Mutational analysis of an antibody Fv designed against a putative small protein from Rhodobacterales

The target is a putative small protein from Rhodobacterales, with the sequence: MDTKVAMQGFDLTAKKQIVYVRPVRVKDLPQEVRDQAGGREVLYEVARPDGEQLALTGDRDTAYFLARENDLAPVTLH

The starting Fv, numbered sequentially along each chain, is: VH: EVQLQQSGTVLARPGASVKMSCKASGYTFTSYFMHWVKQRPGQGLEWIGTIYPGDGFISYNQKFKGKAKLTAVTSASTAYMEVSSLTNEDSAVYYCTRIKYSFYYFDSYWGQGTSVTVSS VL: DVLMTQTPLSLPVSLGDQASISCRSSQSLIDFLGTTGLEWYLQKPGQSPKLLIYKVSNRYSGVPDRFSGSGSGTDFTLKISRVEAEDLGVYYCFQLGATSTFGGGTKLEIK

Backbone model:
């Protein structure tokens, strides 16, 4: 389905681990994170498929930037 | 050892374009962002933009969109920047730099700079 | 784009003084899981910039322990506990991300 097409694209980079980049609403985050959000309503999470959070960034492009900097294969989730 | 070797001094006329190079060695060129930085004489540093040679991703400082164009030739391990429609304000030293931004490792390597002088 | 406002622009000191340089961002820099891309550089005349501090407070290899960085959110500080002659030059804060920004610089110079 949609994930299968993204996974086929990743086969061309077969040695890199997949991570997911998805928007998260600030109101759904712990208070400690909300205090740092600076008025943002949305942050962007970089996470492993098992759910381990690696980073939380202020914009989607920075999440992709950070994934690339760590030899990770970023895939967008909605 | 990581090294960034930049092309030589450029004297240019207003309205022209200049294309400068940054040849990388000592690391896997396609696995790191390459950044470009401007510094006018006696002034501070300005970030221009970055390119990821591995997939061609590029990001620009809004101020330099349309002014600077970043490219890379992976077979030559060389990044390029073209500055167009030159004016006196473009007279500066331009650096390429590899700035690593990872969860566990951070590093920063700078080229020696390319001096560009724009005069009529 | 994030704006980085650095103060003071010039900081005259005597050798052995403590020095403190401030950097303020126009947007809060997220520091979840230690991923804040806030750096400090020193540029000496005729040289390219050299990295001092990364991720707000981590000293780069070979940087003396008299340099320390701190801060969060929008407010960041570089301190030099005892200024030495080799510390003179221009200091820049730098926010690193998909788009990046330098502060305006602080010249550390002898009174």

All structures and outcomes here come from computational predictions of the interface, not from measurements.

Trial 1 introduces light-chain G97E, which leaves predicted binding about the same as in the starting design. Light-chain Gly97, in CDR-L3, only grazes target Thr62 and Phe65, whereas the glutamate rests against Thr62. The pose shifts, bringing CDR-H2 onto target Asp61 and Tyr64 but costing CDR-H3 its packing against target Phe65 and Leu54. These changes may offset each other, and the starting design remains the parent sequence.

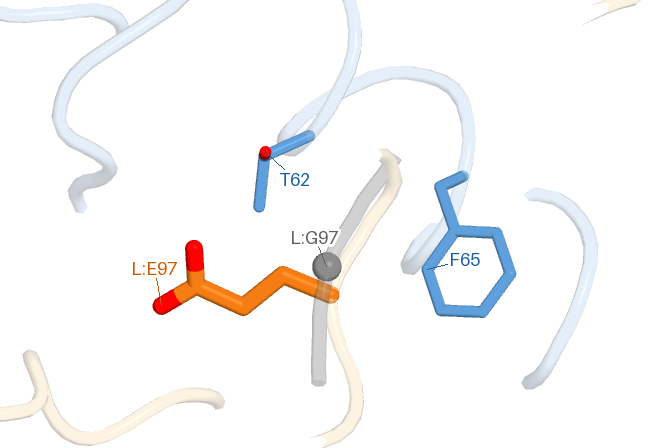
Light-chain G97E beside target Thr62 and Phe65, with the old side chain in gray, the new one in orange and target residues in blue. The close-ups each come from a single predicted structure, whose polar contacts are dashed; a bond that most other predictions lack is treated as absent in the text.

Trial 2 pairs heavy-chain F57H with light-chain F32Y and performs on a par with the parent sequence in silico. In CDR-H2, heavy-chain Phe57 lies against target Arg68, while the histidine lies against target Tyr64. In CDR-L1, light-chain Tyr32 keeps the phenylalanine's hydrophobic contacts with target Val33 and Leu56 and adds a backbone hydrogen bond to target Gln36. Both mutations preserve a flat ring, which may be why they are tolerated. Neither is kept.

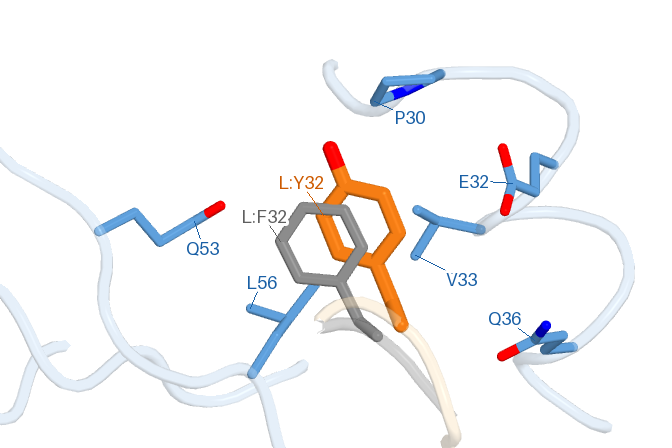
Light-chain F32Y among target residues including Val33, Gln36 and Leu56.

In trial 3, the variant carrying heavy-chain D55V and S102G is predicted to bind more weakly. In the parent sequence, heavy-chain Asp55 in CDR-H2 forms a salt bridge with target Arg68, and heavy-chain Ser102 in CDR-H3 sits at the edge of target Asn70. Valine cannot pair with a positive charge, and glycine may loosen the loop. Either could matter, but the variant yields no reliable model in which to check.

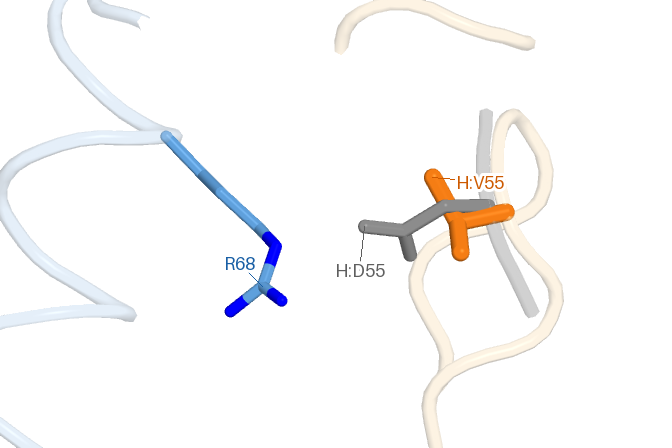
Heavy-chain D55V near target Arg68, with the variant laid onto the pose of the parent sequence.

Trial 4 combines light-chain L33V and A98T and underperforms in silico. Light-chain Leu33 in CDR-L1 originally covers target Gln53, Leu54 and Ala55, while light-chain Ala98 in CDR-L3 touches target Asp61 and makes a backbone hydrogen bond to target Thr62. Valine has a shorter reach than leucine, and threonine adds a branch close to the target helix. The variant's placement is uncertain, so lost packing and crowding are only possible explanations.

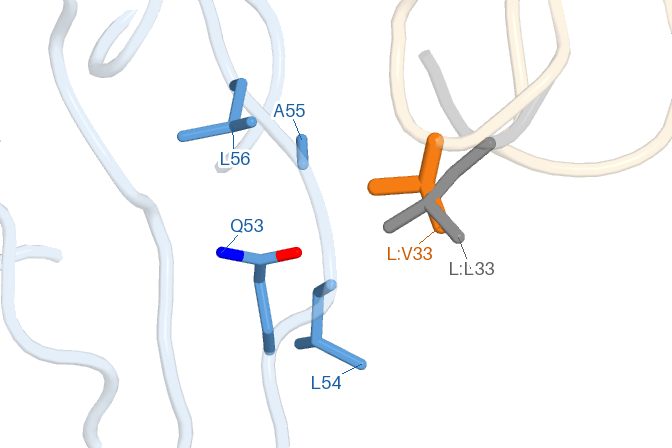
Light-chain L33V with target Gln53, Leu54, Ala55 and Leu56.

With heavy-chain K100R and light-chain A98S, the Fv in trial 5 is predicted to bind more weakly than the parent sequence. Heavy-chain Lys100 in CDR-H3 lies along target Glu69 and hydrogen-bonds to its backbone. Arginine keeps the charge, but its broad, flat end may not suit that geometry. Serine, meanwhile, puts a hydroxyl where light-chain Ala98 meets target Asp61. No dependable pose emerges, and the effects cannot be separated.

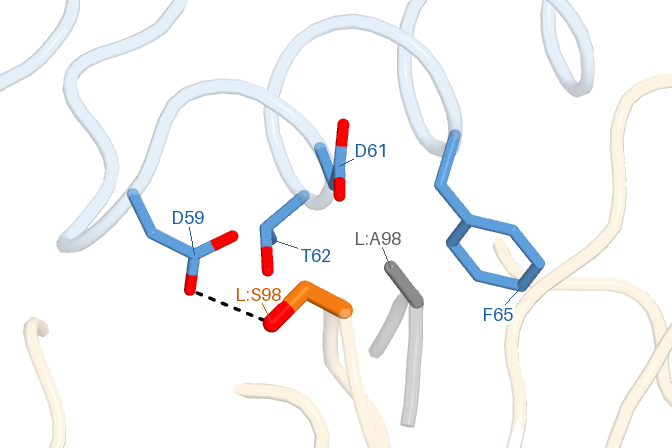
Light-chain A98S with target Asp59, Asp61, Thr62 and Phe65.

Trial 6 tests heavy-chain Y32P and Y52I, a pair that underperforms in silico. Heavy-chain Tyr32 in CDR-H1 has only marginal contact with target Glu69, but heavy-chain Tyr52 in CDR-H2 leans on target Arg68. Isoleucine lacks the aromatic face that suits an arginine, and proline could distort CDR-H1. Both are inferences from the parent sequence, since the new complex cannot be modelled with confidence.

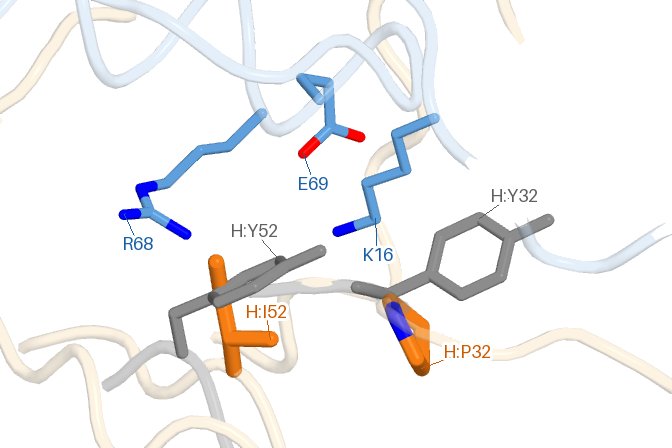
Heavy-chain Y52I and Y32P with target Lys16, Arg68 and Glu69.

In trial 7, heavy-chain D55Y and light-chain S28D give a variant predicted to bind far more weakly. As in trial 3, the acid that pairs with target Arg68 is removed, this time for a bulky ring. Light-chain Ser28 in CDR-L1 hydrogen-bonds to the backbone of target Gln36 and, through its own backbone, to target Arg40; aspartate cannot replace the serine hydroxyl as a donor. The pose is unresolved, so a role for the lost salt bridge is plausible but not isolated.

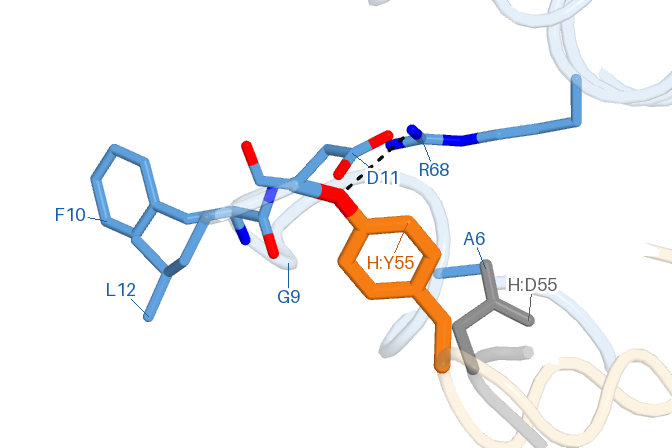
Heavy-chain D55Y with target residues including Phe10, Asp11 and Arg68.

Trial 8 makes the single mutation heavy-chain Y101F, with essentially no change in predicted binding. Heavy-chain Tyr101 in CDR-H3 sits against Phe65, Leu66 and Glu69 of the target helix. Phenylalanine keeps only the Leu66 packing and the backbone hydrogen bond to Glu69, while a shift in pose brings CDR-H2 onto target Asp61 and Tyr64. The hydroxyl appears dispensable, but the parent sequence stays as it is.

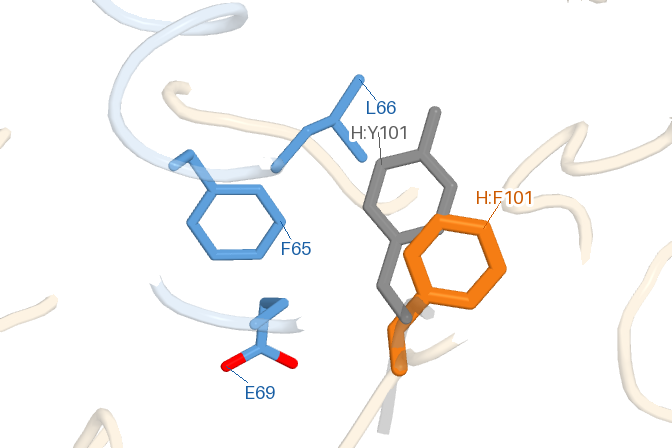
Heavy-chain Y101F beside target Phe65, Leu66 and Glu69.

Trial 9 combines heavy-chain F57H and Y101H and outperforms the parent sequence in silico. Heavy-chain His57 contacts target Tyr64 instead of Arg68, and heavy-chain His101 gives up the tyrosine's packing but retains the backbone hydrogen bond to target Glu69. In the shifted pose, heavy-chain Phe33 and Asp55 also engage target Tyr64, and heavy-chain Lys100 forms a salt bridge with target Asp71. Some other packing on target Phe65 and Leu66 is lost, as is the bond from light-chain Ser28 to target Gln36. The smaller rings may let the heavy chain settle more favorably, although neither mutation is tested alone. Both enter the parent sequence.

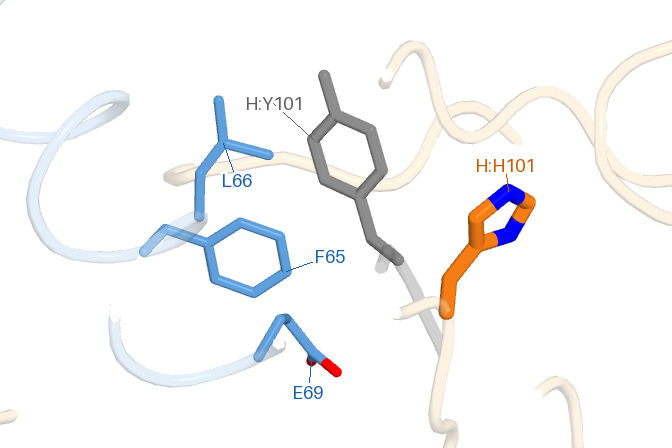
Heavy-chain Y101H beside target Phe65, Leu66 and Glu69.

Trial 10 adds light-chain S28Y, and the variant is predicted to bind more tightly. Light-chain Ser28 has no persistent target contact in the current parent sequence. Tyrosine reaches target Gln36 and Gly38 and makes a backbone hydrogen bond to target Arg40, suggesting that a large ring anchors CDR-L1 where this target helix ends. The pose also adjusts: heavy-chain contacts with target Tyr64 are lost, heavy-chain His57 meets target Arg68, heavy-chain Ser102 meets target Glu69, and light-chain Ala98 regains its bond to target Thr62. The mutation is carried forward.

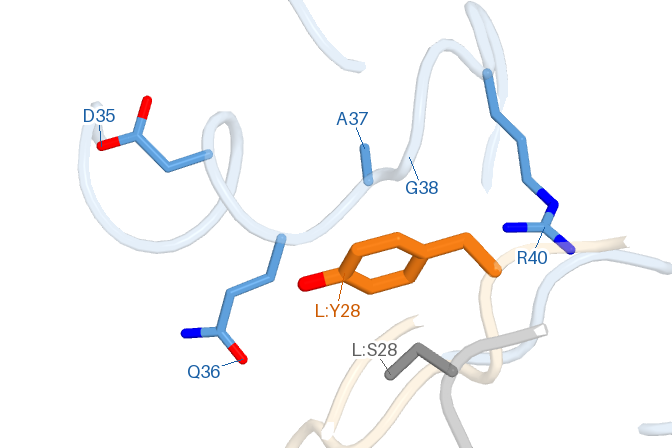
Light-chain S28Y with target Asp35, Gln36, Ala37, Gly38 and Arg40.

Heavy-chain S102N and light-chain L33I, tested together in trial 11, underperform by a wide margin in silico. Heavy-chain Asn102 replaces the serine's packing on target Glu69 with hydrogen bonds to that residue's backbone and to target Asn70. Light-chain Ile33 only skims the target strand where leucine packed on Leu54. Elsewhere, the salt bridge to target Asp71 returns, but heavy-chain His57 leaves target Arg68 and light-chain Ala98 leaves target Thr62. The new polar bonds, which must compete with water, may not repay the lost packing.

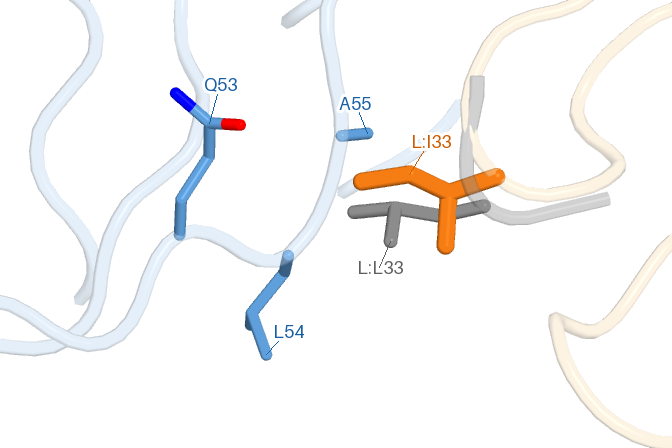
Light-chain L33I beside target Gln53, Leu54 and Ala55.

In trial 12, the light-chain G97T variant is predicted to bind more weakly. Glycine lightly touches target Thr62 and Phe65, and threonine does no more than brush Phe65. The pose moves, separating heavy-chain His57 from target Arg68 and heavy-chain Ser102 from target Glu69. Size alone is an unlikely cause, because glutamate is tolerated here in trial 1. Branching next to the backbone may instead disturb CDR-L3 without supplying a useful contact.

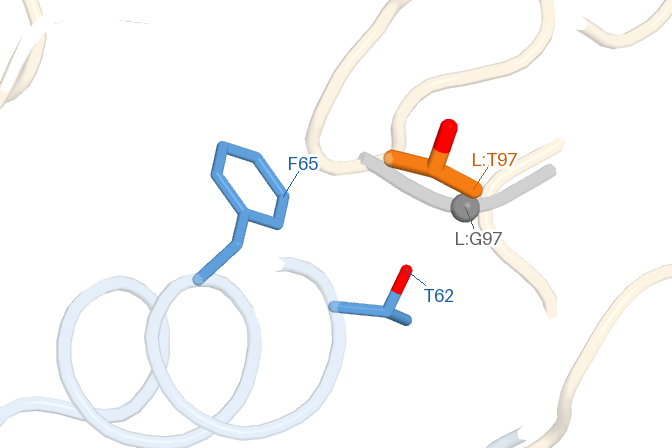
Light-chain G97T near target Thr62 and Phe65.

Trial 13 introduces heavy-chain Y52D and F103E and underperforms the parent sequence in silico. Heavy-chain Tyr52 hydrogen-bonds to target Lys16 and rests on target Arg68; the aspartate instead bonds to target Tyr64 and forms a salt bridge with Arg68 in a shifted pose. In CDR-H3, heavy-chain Glu103 keeps the backbone hydrogen bond to target Asn70 but loses the ring's packing against target Leu54 and Asn70. A charge probably suits this partly hydrophobic patch poorly, though either mutation could be responsible.

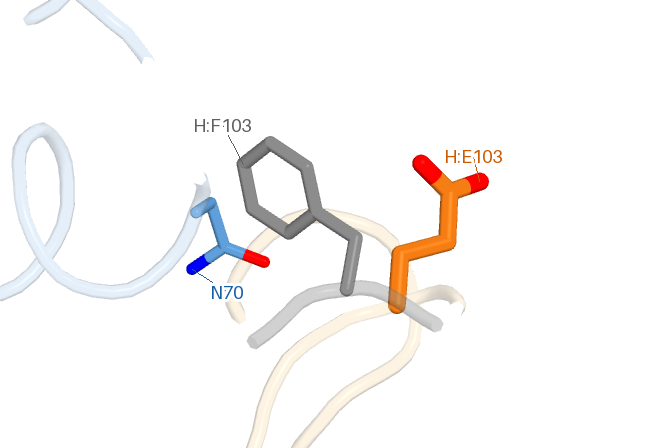
Heavy-chain F103E near target Asn70, with the previous binder laid onto the new pose.

Trial 14, with heavy-chain F33M and light-chain Y28N, produces an Fv predicted to bind more weakly. Heavy-chain Phe33 in CDR-H1 spans target Phe65, Arg68 and Glu69, whereas methionine misses Glu69. Light-chain Asn28 retains the contacts with target Gly38 and Arg40 but exchanges ring packing on target Gln36 for a hydrogen bond to its backbone. Reduced packing at either site may outweigh a new contact between light-chain Ile30 and target Leu43.

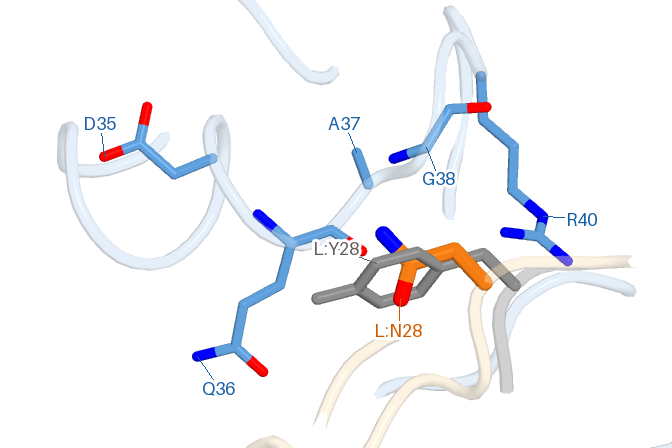
Light-chain Y28N with target Asp35, Gln36, Ala37, Gly38 and Arg40.

Trial 15 tests heavy-chain F33V, which greatly underperforms in silico. Valine is much shorter than phenylalanine and presumably cannot cover target Phe65, Arg68 and Glu69 as the ring does in this parent sequence. The prediction does not settle on a trustworthy arrangement, so the valine's own contacts are unknown.

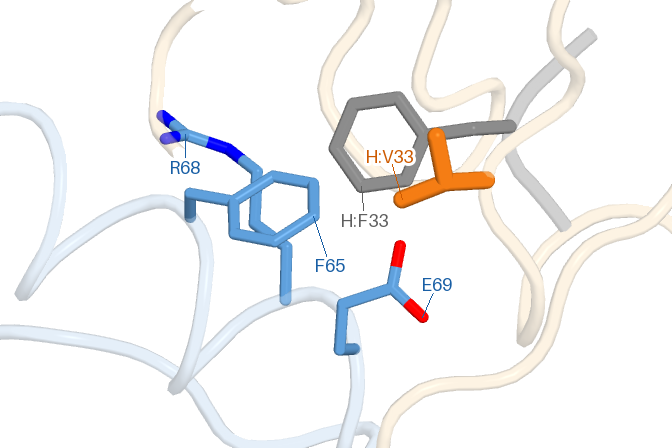
Heavy-chain F33V with target Phe65, Arg68 and Glu69.

In trial 16, the combination of heavy-chain K100L and light-chain A98M is predicted to bind much more weakly. Leucine lacks the amine with which heavy-chain Lys100 bonds to the backbone of target Glu69. Methionine may be too long for the space light-chain Ala98 occupies against target Asp61 and Thr62. As in trial 5, these positions change together and no reliable pose results, leaving their separate contributions open.

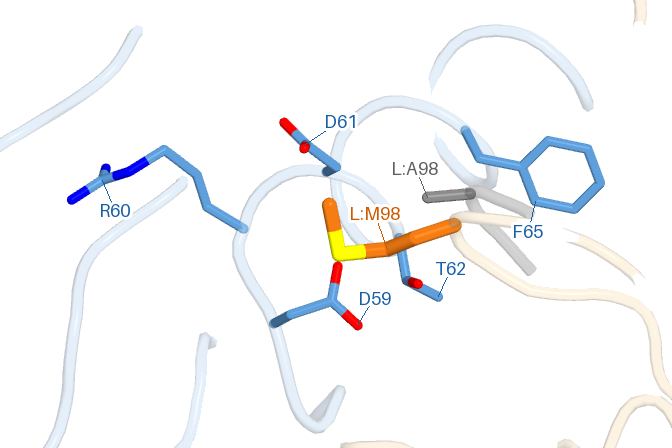
Light-chain A98M with target Asp59, Arg60, Asp61, Thr62 and Phe65, with the variant laid onto the pose of the parent sequence.

Trial 17 combines heavy-chain F33V with light-chain G97E, and the variant is predicted to bind more tightly. Heavy-chain Val33 gives up the ring's contact with target Arg68 but still touches target Phe65 and Glu69, adding a backbone hydrogen bond to the latter. Light-chain Glu97, replacing a glycine that hardly met the target, forms a main-chain hydrogen bond with the backbone of target Gly58. The pose shifts so that heavy-chain Thr50 and Tyr52 close on target Phe65 and heavy-chain Asp55 bonds to target Tyr64, while light-chain Leu33 and Leu96 release target Leu54 and Phe65, respectively. Comparison with trial 15 shows that the glutamate turns the valine's large predicted loss into a gain, although it is neutral on the starting design. The mutations may therefore cooperate to support a different pose, and both are kept.

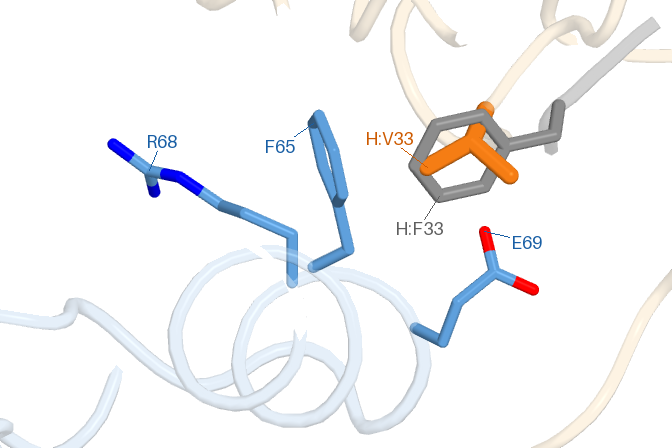
Heavy-chain F33V beside target Phe65, Arg68 and Glu69.

The best design overall carries heavy-chain F33V, F57H and Y101H with light-chain S28Y and G97E. It is predicted to bind far more tightly than the starting design, and its interface is modelled with confidence. Its sequence is: VH: EVQLQQSGTVLARPGASVKMSCKASGYTFTSYVMHWVKQRPGQGLEWIGTIYPGDGHISYNQKFKGKAKLTAVTSASTAYMEVSSLTNEDSAVYYCTRIKHSFYYFDSYWGQGTSVTVSS VL: DVLMTQTPLSLPVSLGDQASISCRSSQYLIDFLGTTGLEWYLQKPGQSPKLLIYKVSNRYSGVPDRFSGSGSGTDFTLKISRVEAEDLGVYYCFQLEATSTFGGGTKLEIK

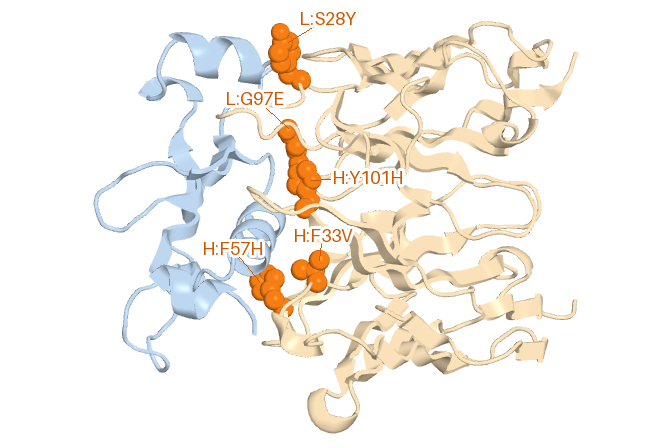
The whole final complex, with the target in pale blue, the binder in pale orange and side chains that differ from the start as orange spheres.

The predictions favor a binder whose heavy chain grips the target helix from Asp61 to Asn70. Target Phe65 is surrounded by heavy-chain Val33, Thr50, Tyr52, His57 and Ser59, and the last two also hydrogen-bond to target Asp61. The helix's charges are matched by an acid at heavy-chain position 55 for target Arg68 and a lysine at heavy-chain position 100 for target Glu69. A hydrophobic ring at heavy-chain position 103 covers target Leu54, Leu66 and Asn70, while heavy-chain position 101 accepts rings smaller than tyrosine.

On the light chain, the predictions favor tyrosine at position 28 against target Gln36, with hydrophobic residues at positions 30 and 32 against target Leu43 and the Leu54 to Leu56 strand. CDR-L3 contributes mainly backbone hydrogen bonds to target Gly58, Asp59 and Thr62, with glutamate at light-chain position 97 and a small alanine at 98.

The clearest changes to avoid are threonine at light-chain position 97 and valine at heavy-chain position 33 without light-chain Glu97. On the weaker evidence of paired mutations, the predictions also disfavor removing the charge of heavy-chain Asp55, replacing heavy-chain Lys100, losing the rings of heavy-chain Tyr52 or Phe103, enlarging light-chain Ala98, and exchanging light-chain Leu33 for a beta-branched residue.